Client: The target is a DUF4440 domain-containing protein from Actinomycetes: MTFTPSDEDITSVLDWFARWDALCAERDLEALADMAMFPVNAVTDGSAESWDRERFLRDFGAALGDGGLELRSTRSPLFLSADLVFVVTDAEFGSGAEAGSMRYGDLLVRKDGRWLYQTMAQGGW
The starting binder is a nanobody: QVQLVESGGGLVQAGGTLKLSCAASGSTSRFYLMAWYRQAPGKQRELVASINNGGTTYYADSVKGRFTISKDNAENTLYLRMNSLKPEDTAVYYCKAVGFKSFLLTEYWGQGTQVTVSS

Folding the sequences together gives this model.
Amino acid sequence: MTFTPSDEDITSVLDWFARWDALCAERDLEALADMAMFPVNAVTDGSAESWDRERFLRDFGAALGDGGLELRSTRSPLFLSADLVFVVTDAEFGSGAEAGSMRYGDLLVRKDGRWLYQTMAQGGW
Amino acid sequence: QVQLVESGGGLVQAGGTLKLSCAASGSTSRFYLMAWYRQAPGKQRELVASINNGGTTYYADSVKGRFTISKDNAENTLYLRMNSLKPEDTAVYYCKAVGFKSFLLTEYWGQGTQVTVSS
């Protein structure tokens, strides 16, 4: 049986990312950790690891402390079921001579009506 | 952790040639942009040349036709071939790379390599 998401389902996913981005800007690591289902999988080129909450706070915290670049993102949710969504992000950064683009993916799981971050799939680390 | 290490700088006569290298270590990272910047004494750091992951290049007007940026993806190394060097090219040259660190797109910078062009 194929699940077809409603507009509300899609909006809830996009709102999750808006909240995530806002919390990153505030550098509220505990709030970000509360948006994840541990263990969180970190998948990159040729590597996969599972992170507990302590490791997430340490290693994501270190990355967040180094600062990030602003992204202009277009997100394409691909629902695998009512409570499981894979989100492809197409993003751009910078302008002119310093511009670039990328694509990455995230897996979110809905538990008790809340979307939680379960897997990050990003190249380059 | 990612580290960028520049090499190939030095003292050269005007009209000479140098080839700068920037090796990325600590990761097999996919960089979405790599670039060379330079900073002369008393001046702001300026972009010299860039290359993105699609192969599109940019050159500052002051170096166009004289400098060539290139990237070796297998060795994760950025190059800048500098021909017809002028005293005005004297500066510390810095390598920059843009890639992810965990969830965040991040800039990485090298420590720089000195280029000195004597007249």
With each chain numbered sequentially, what does the site look like?

Consultant: The binder's CDR3 covers a hydrophobic surface that includes target Phe60, Leu69, Phe93 and Met102. Binder Arg30, Lys96 and Lys101 form salt bridges with target Asp45, Glu98 and Asp66, respectively. Every structure and binding effect here comes from computation rather than experiment.

Client: Each round starts from the best design so far, the parent. How would Y32R+F100M+L104Y change the predicted interaction?

Consultant: It is predicted to weaken. Binder Arg32 gains a hydrogen bond to target Gly123's backbone but leaves target Met102. Binder Met100 loses target Tyr104 and Gln122, and the new tyrosine loses target Leu64. Lost packing may outweigh the gains.

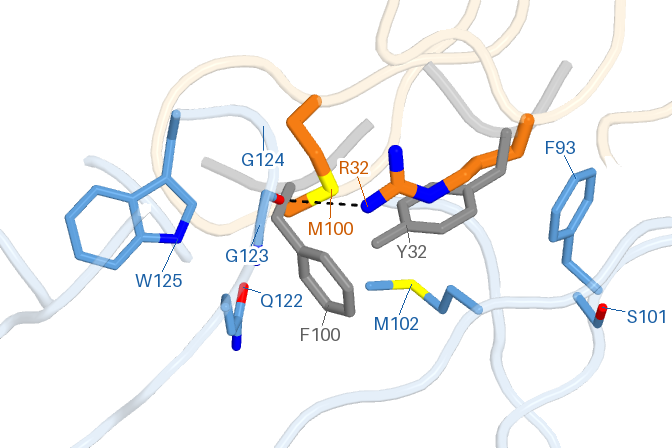
F100M and Y32R near target Phe93, Met102 and Gly123, with old side chains gray, new ones orange and target residues blue. Each close-up shows one of several predicted models, with close polar atoms joined by dashes; a bond that most other predictions lack is treated as absent in the text.

Client: Your verdict on Y32F+T106S: help, hindrance or neither?

Consultant: Neither, as modelled, so the parent stays. Binder Phe32 still lies against target Phe93 and Met102, suggesting the hydroxyl is dispensable. Binder Ser106 grazes target Leu69, and binder Arg30 loses its salt bridge.

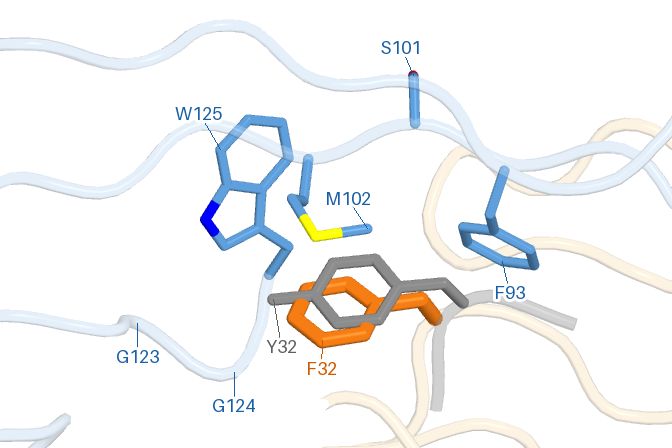
Y32F beside target Phe93 and Met102.

Client: Is binding expected to be better or worse after L33I+F103W?

Consultant: Neither; it is expected to be similar. Binder Ile33 keeps leucine's partners, while binder Trp103 additionally reaches target Val40, Trp51 and Tyr117. The larger ring apparently fits without benefit.

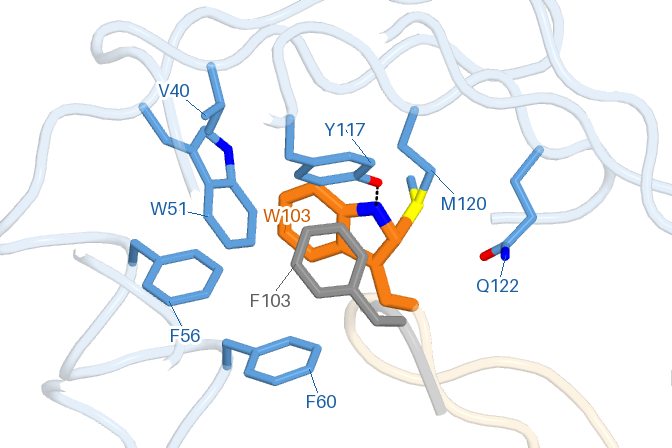
F103W among target Val40, Trp51, Phe56 and Tyr117.

Client: Will the modelled target be bound less tightly after S29P?

Consultant: No, about equally tightly, by prediction. Serine and proline both merely brush target Gly124, so little seems to depend on this CDR1 side chain.

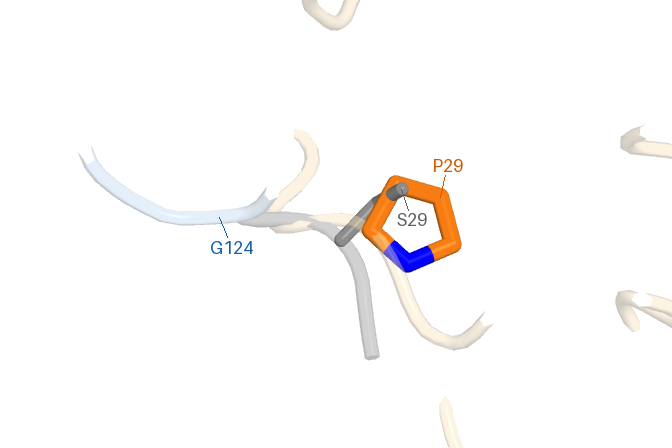
S29P beside target Gly124.

Client: True or false: V98I+K101F+S102W would favor predicted binding.

Consultant: False; predicted binding is about unchanged. The binder shifts, and both new rings meet target Trp125. However, the salt bridges to target Asp66 and Asp45 disappear, and binder Ile98 loses target Phe93. Gains and losses may cancel.

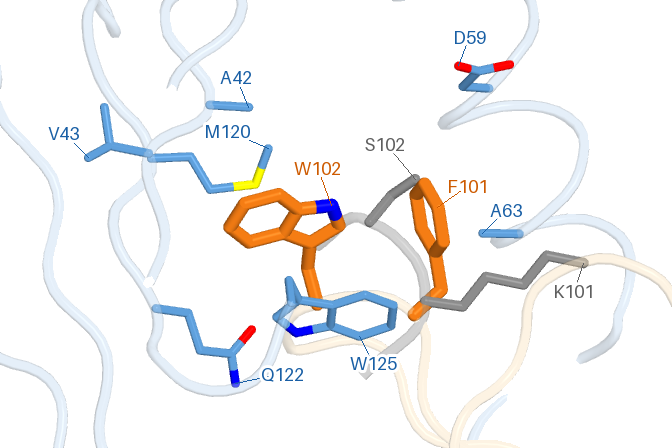
S102W and K101F near target Ala42, Asp59 and Trp125.

Client: How would T106E change the interaction?

Consultant: It would weaken it, the prediction says. Binder Thr106 has no steady partner, whereas glutamate rests against target Gly67. Repulsion from neighboring target Asp66 is possible, but the contacts don't establish a cause.

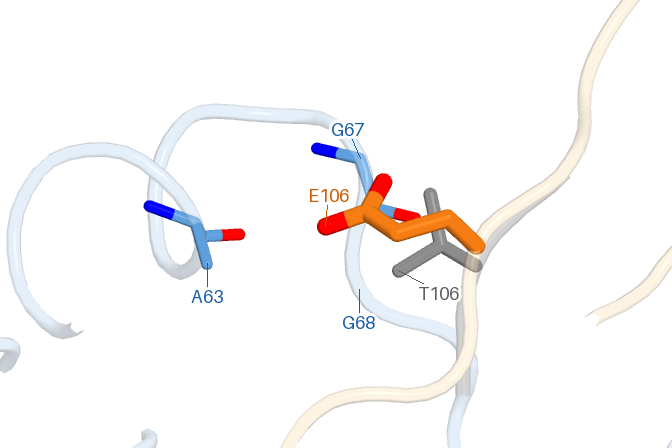
T106E near target Gly67 and Gly68.

Client: Is S27T+V98E a help, a hindrance or neither?

Consultant: A large predicted hindrance, with no reliable pose. In the parent, binder Ser27 skims target Trp125, while binder Val98 sits against target Leu69 and Phe93. Placing a charge on that oily patch is the likelier problem.

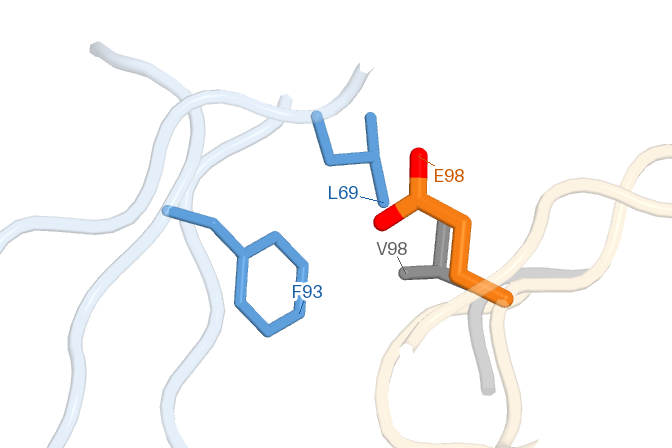
V98E with target Leu69 and Phe93.

Client: Better or worse after K101P+S102D+F103L?

Consultant: Far worse, by prediction, and the binder's placement is uncertain. The mutations remove the lysine paired with target Asp66, add an acid near target Asp59, and replace the ring contacting target Phe56, Phe60 and Met120. Any could contribute.

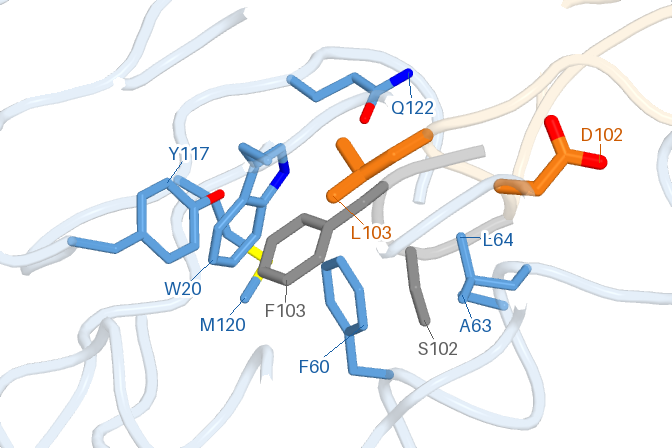
F103L and S102D with target Phe60, Met120 and Gln122.

Client: Should I expect a looser hold after S29R+V98R+S102A?

Consultant: Yes, a looser hold is predicted. Binder Arg98 trades valine's hydrophobic contacts for a salt bridge with target Glu98. Binder Arg29 stays peripheral, and the backbone of binder Ala102 bonds to target Gln122. Losing the target Asp66 salt bridge and Leu69 backbone bond may outweigh these additions.

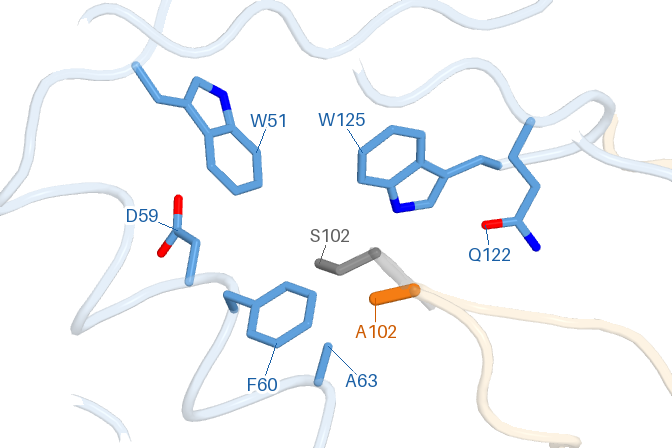
S102A near target Trp51, Gln122 and Trp125.

Client: True or false: S50Y+L104E+L105M would improve on the parent.

Consultant: False; it strongly disfavors computed binding, leaving no trustworthy structure. The parent's Ser50 hydrogen-bonds to target Ala97's backbone, and its two leucines cover target Leu64, Leu69 and Leu71. Crowding or a buried charge could be responsible.

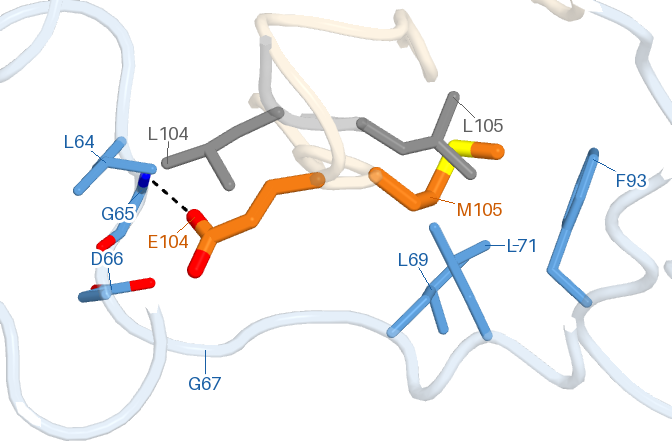
L105M and L104E with target Leu64, Leu69 and Leu71.

Client: What would L33V+L105Q do to the interaction?

Consultant: Weaken it, as modelled. The shorter binder Val33 loses target Glu98. Binder Gln105 keeps its backbone bond and adds a hydrogen bond to target Gln122, but leaves target Phe93. An amide may suit these hydrophobic surroundings poorly.

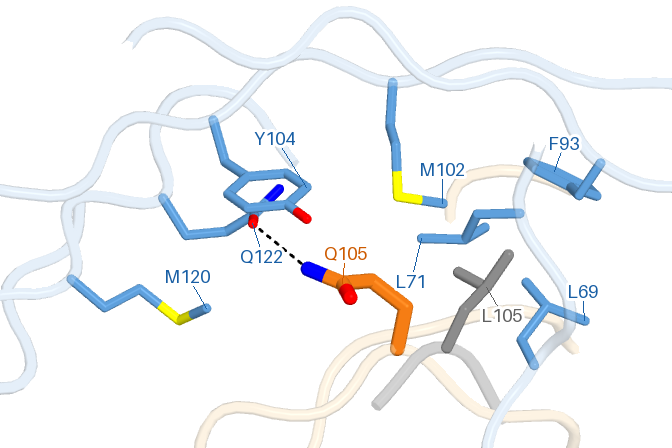
L105Q among target Leu69, Phe93 and Gln122.

Client: What is your verdict on Y32F+F100W?

Consultant: A predicted help, and this becomes the parent. Binder Trp100 retains target Met102, Tyr104 and Gln122, adds target Trp125, and hydrogen-bonds to target Gly123's backbone, which phenylalanine's ring cannot do. Binder Phe32 keeps tyrosine's contacts. That points toward the tryptophan, though no variant isolates it.

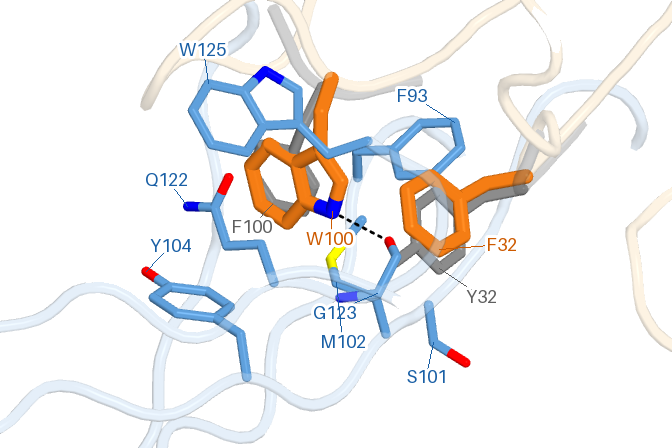
F100W and Y32F near target Met102, Gly123 and Trp125.

Client: Would the binder fare better or worse with F32I+K101N+S102F?

Consultant: Far worse, computationally. Binder Ile32 loses target Met102, and binder Asn101 gives up the salt bridge to target Asp66. Binder Phe102 gains packing, including target Trp125, but may displace binder Trp100, which loses that residue and its hydrogen bond.

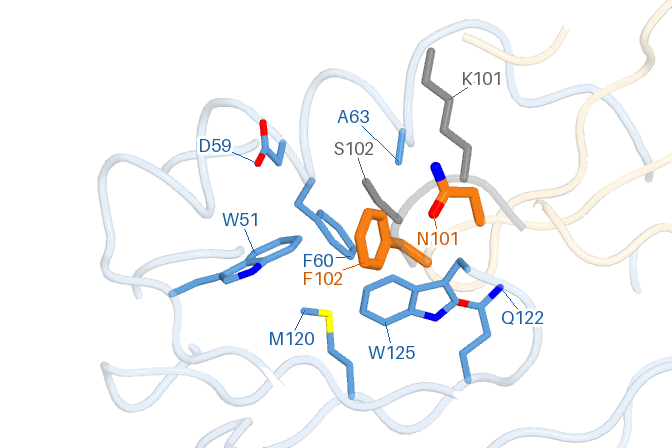
S102F and K101N near target Trp51, Ala63 and Trp125.

Client: Will predicted binding be less tight after K96R+L104I+T106S?

Consultant: No, it is predicted to be tighter, and all three carry forward. Binder Arg96 still pairs with target Glu98, binder Ile104 still meets target Phe60, Ala63 and Leu64, and binder Ser106 remains marginal. Binder Phe103 exchanges some partners, but the contacts don't clearly explain the gain.

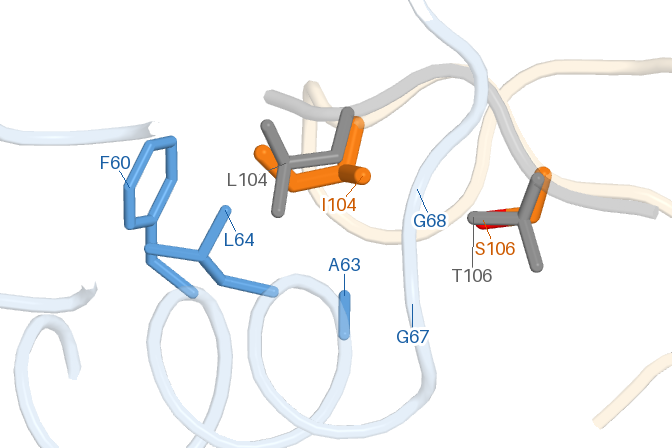
L104I and T106S near target Phe60, Leu64 and Gly68.

Client: True or false: S102N+L105I would favor modelled binding.

Consultant: False; modelled binding weakens. Binder Asn102 gains a hydrogen bond to target Asp59's backbone, but binder Ile105 loses target Phe93, perhaps because it branches closer to the backbone. Binder Arg96 also loses its salt bridge, and binder Trp100 leaves target Met102.

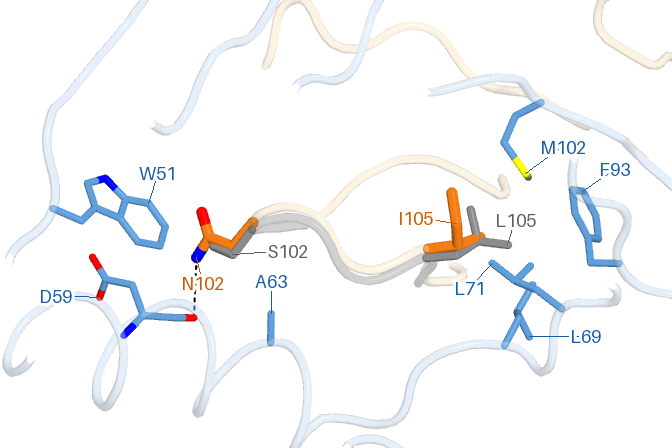
L105I and S102N near target Asp59, Leu69 and Phe93.

Client: How would E107R alter the interaction?

Consultant: It is expected to weaken it. Either side chain lies against target Leu69, while binder Leu47 loses contact with target Glu98. The charge reversal may disturb local electrostatics, though the contacts say little.

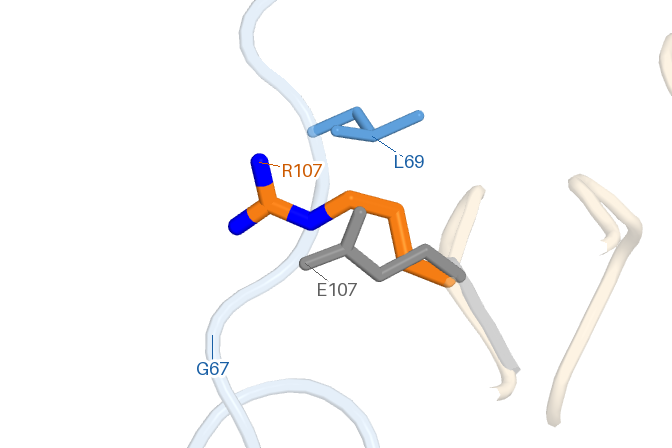
E107R beside target Gly67 and Leu69.

Client: Help, hindrance or neither for F32Y+R96K+I104T?

Consultant: A large hindrance, by prediction. Two mutations restore starting residues and keep their contacts, with binder Tyr32 adding a hydrogen bond to target Gly123. Binder Thr104 loses target Phe60 and Leu64, making this smaller, more polar residue the main suspect.

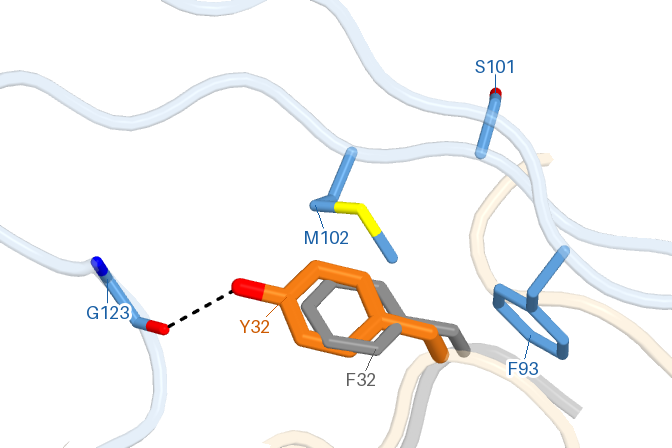
F32Y near target Phe93, Met102 and Gly123.

Client: Better or worse after S102P?

Consultant: Better, as computed, so it becomes the parent. Binder Ser102 only skims the surface, whereas proline nestles against target Trp51 and Trp125 and may stiffen CDR3. Binder Arg30 gains a backbone bond to target Gly124, although binder Arg96 loses its salt bridge.

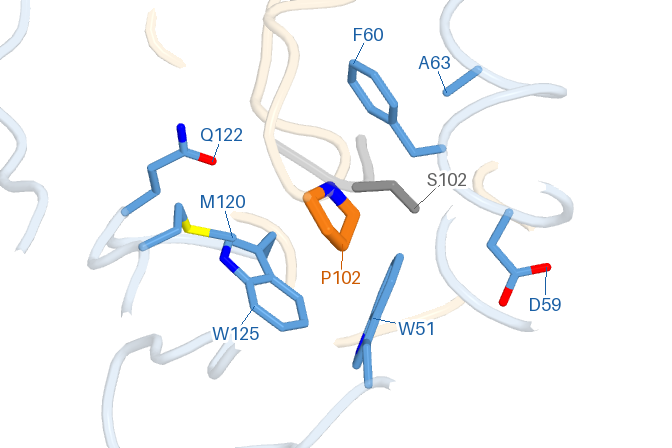
S102P near target Trp51 and Trp125.

Client: Which design is best overall?

Consultant: The one carrying Y32F+K96R+F100W+S102P+L104I+T106S, with a confidently modelled interface and far better predicted binding than the start: QVQLVESGGGLVQAGGTLKLSCAASGSTSRFFLMAWYRQAPGKQRELVASINNGGTTYYADSVKGRFTISKDNAENTLYLRMNSLKPEDTAVYYCRAVGWKPFILSEYWGQGTQVTVSS

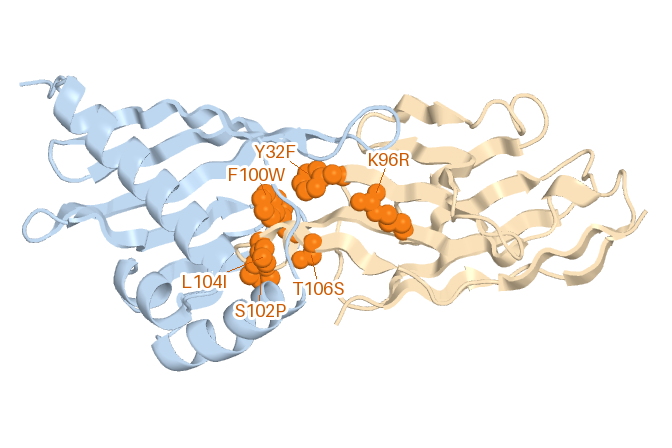
The final complex, with target pale blue, binder pale orange and side chains that differ from the start as orange spheres.

Client: What does this target want from a binder?

Consultant: The predictions favor a largely hydrophobic CDR3. On the binder, that means Trp100 against target Met102 and Trp125, Pro102 against the target's tryptophans, an aromatic ring at 103, and Ile104 against target Phe60 and Leu64. Binder Val98 and Leu105 cover target Leu69 and Phe93, supported by an aromatic residue at binder position 32. Around this core, the favored design keeps binder Arg30 and Lys101 paired with target Asp45 and Asp66.

The predictions disfavor glutamate at binder position 106 and arginine at 107. Less certainly, since those mutations come in groups, they disfavor charge at 98, polar residues at 104, and replacing Leu105. An extra hydrogen bond generally does not appear to repay lost hydrophobic packing.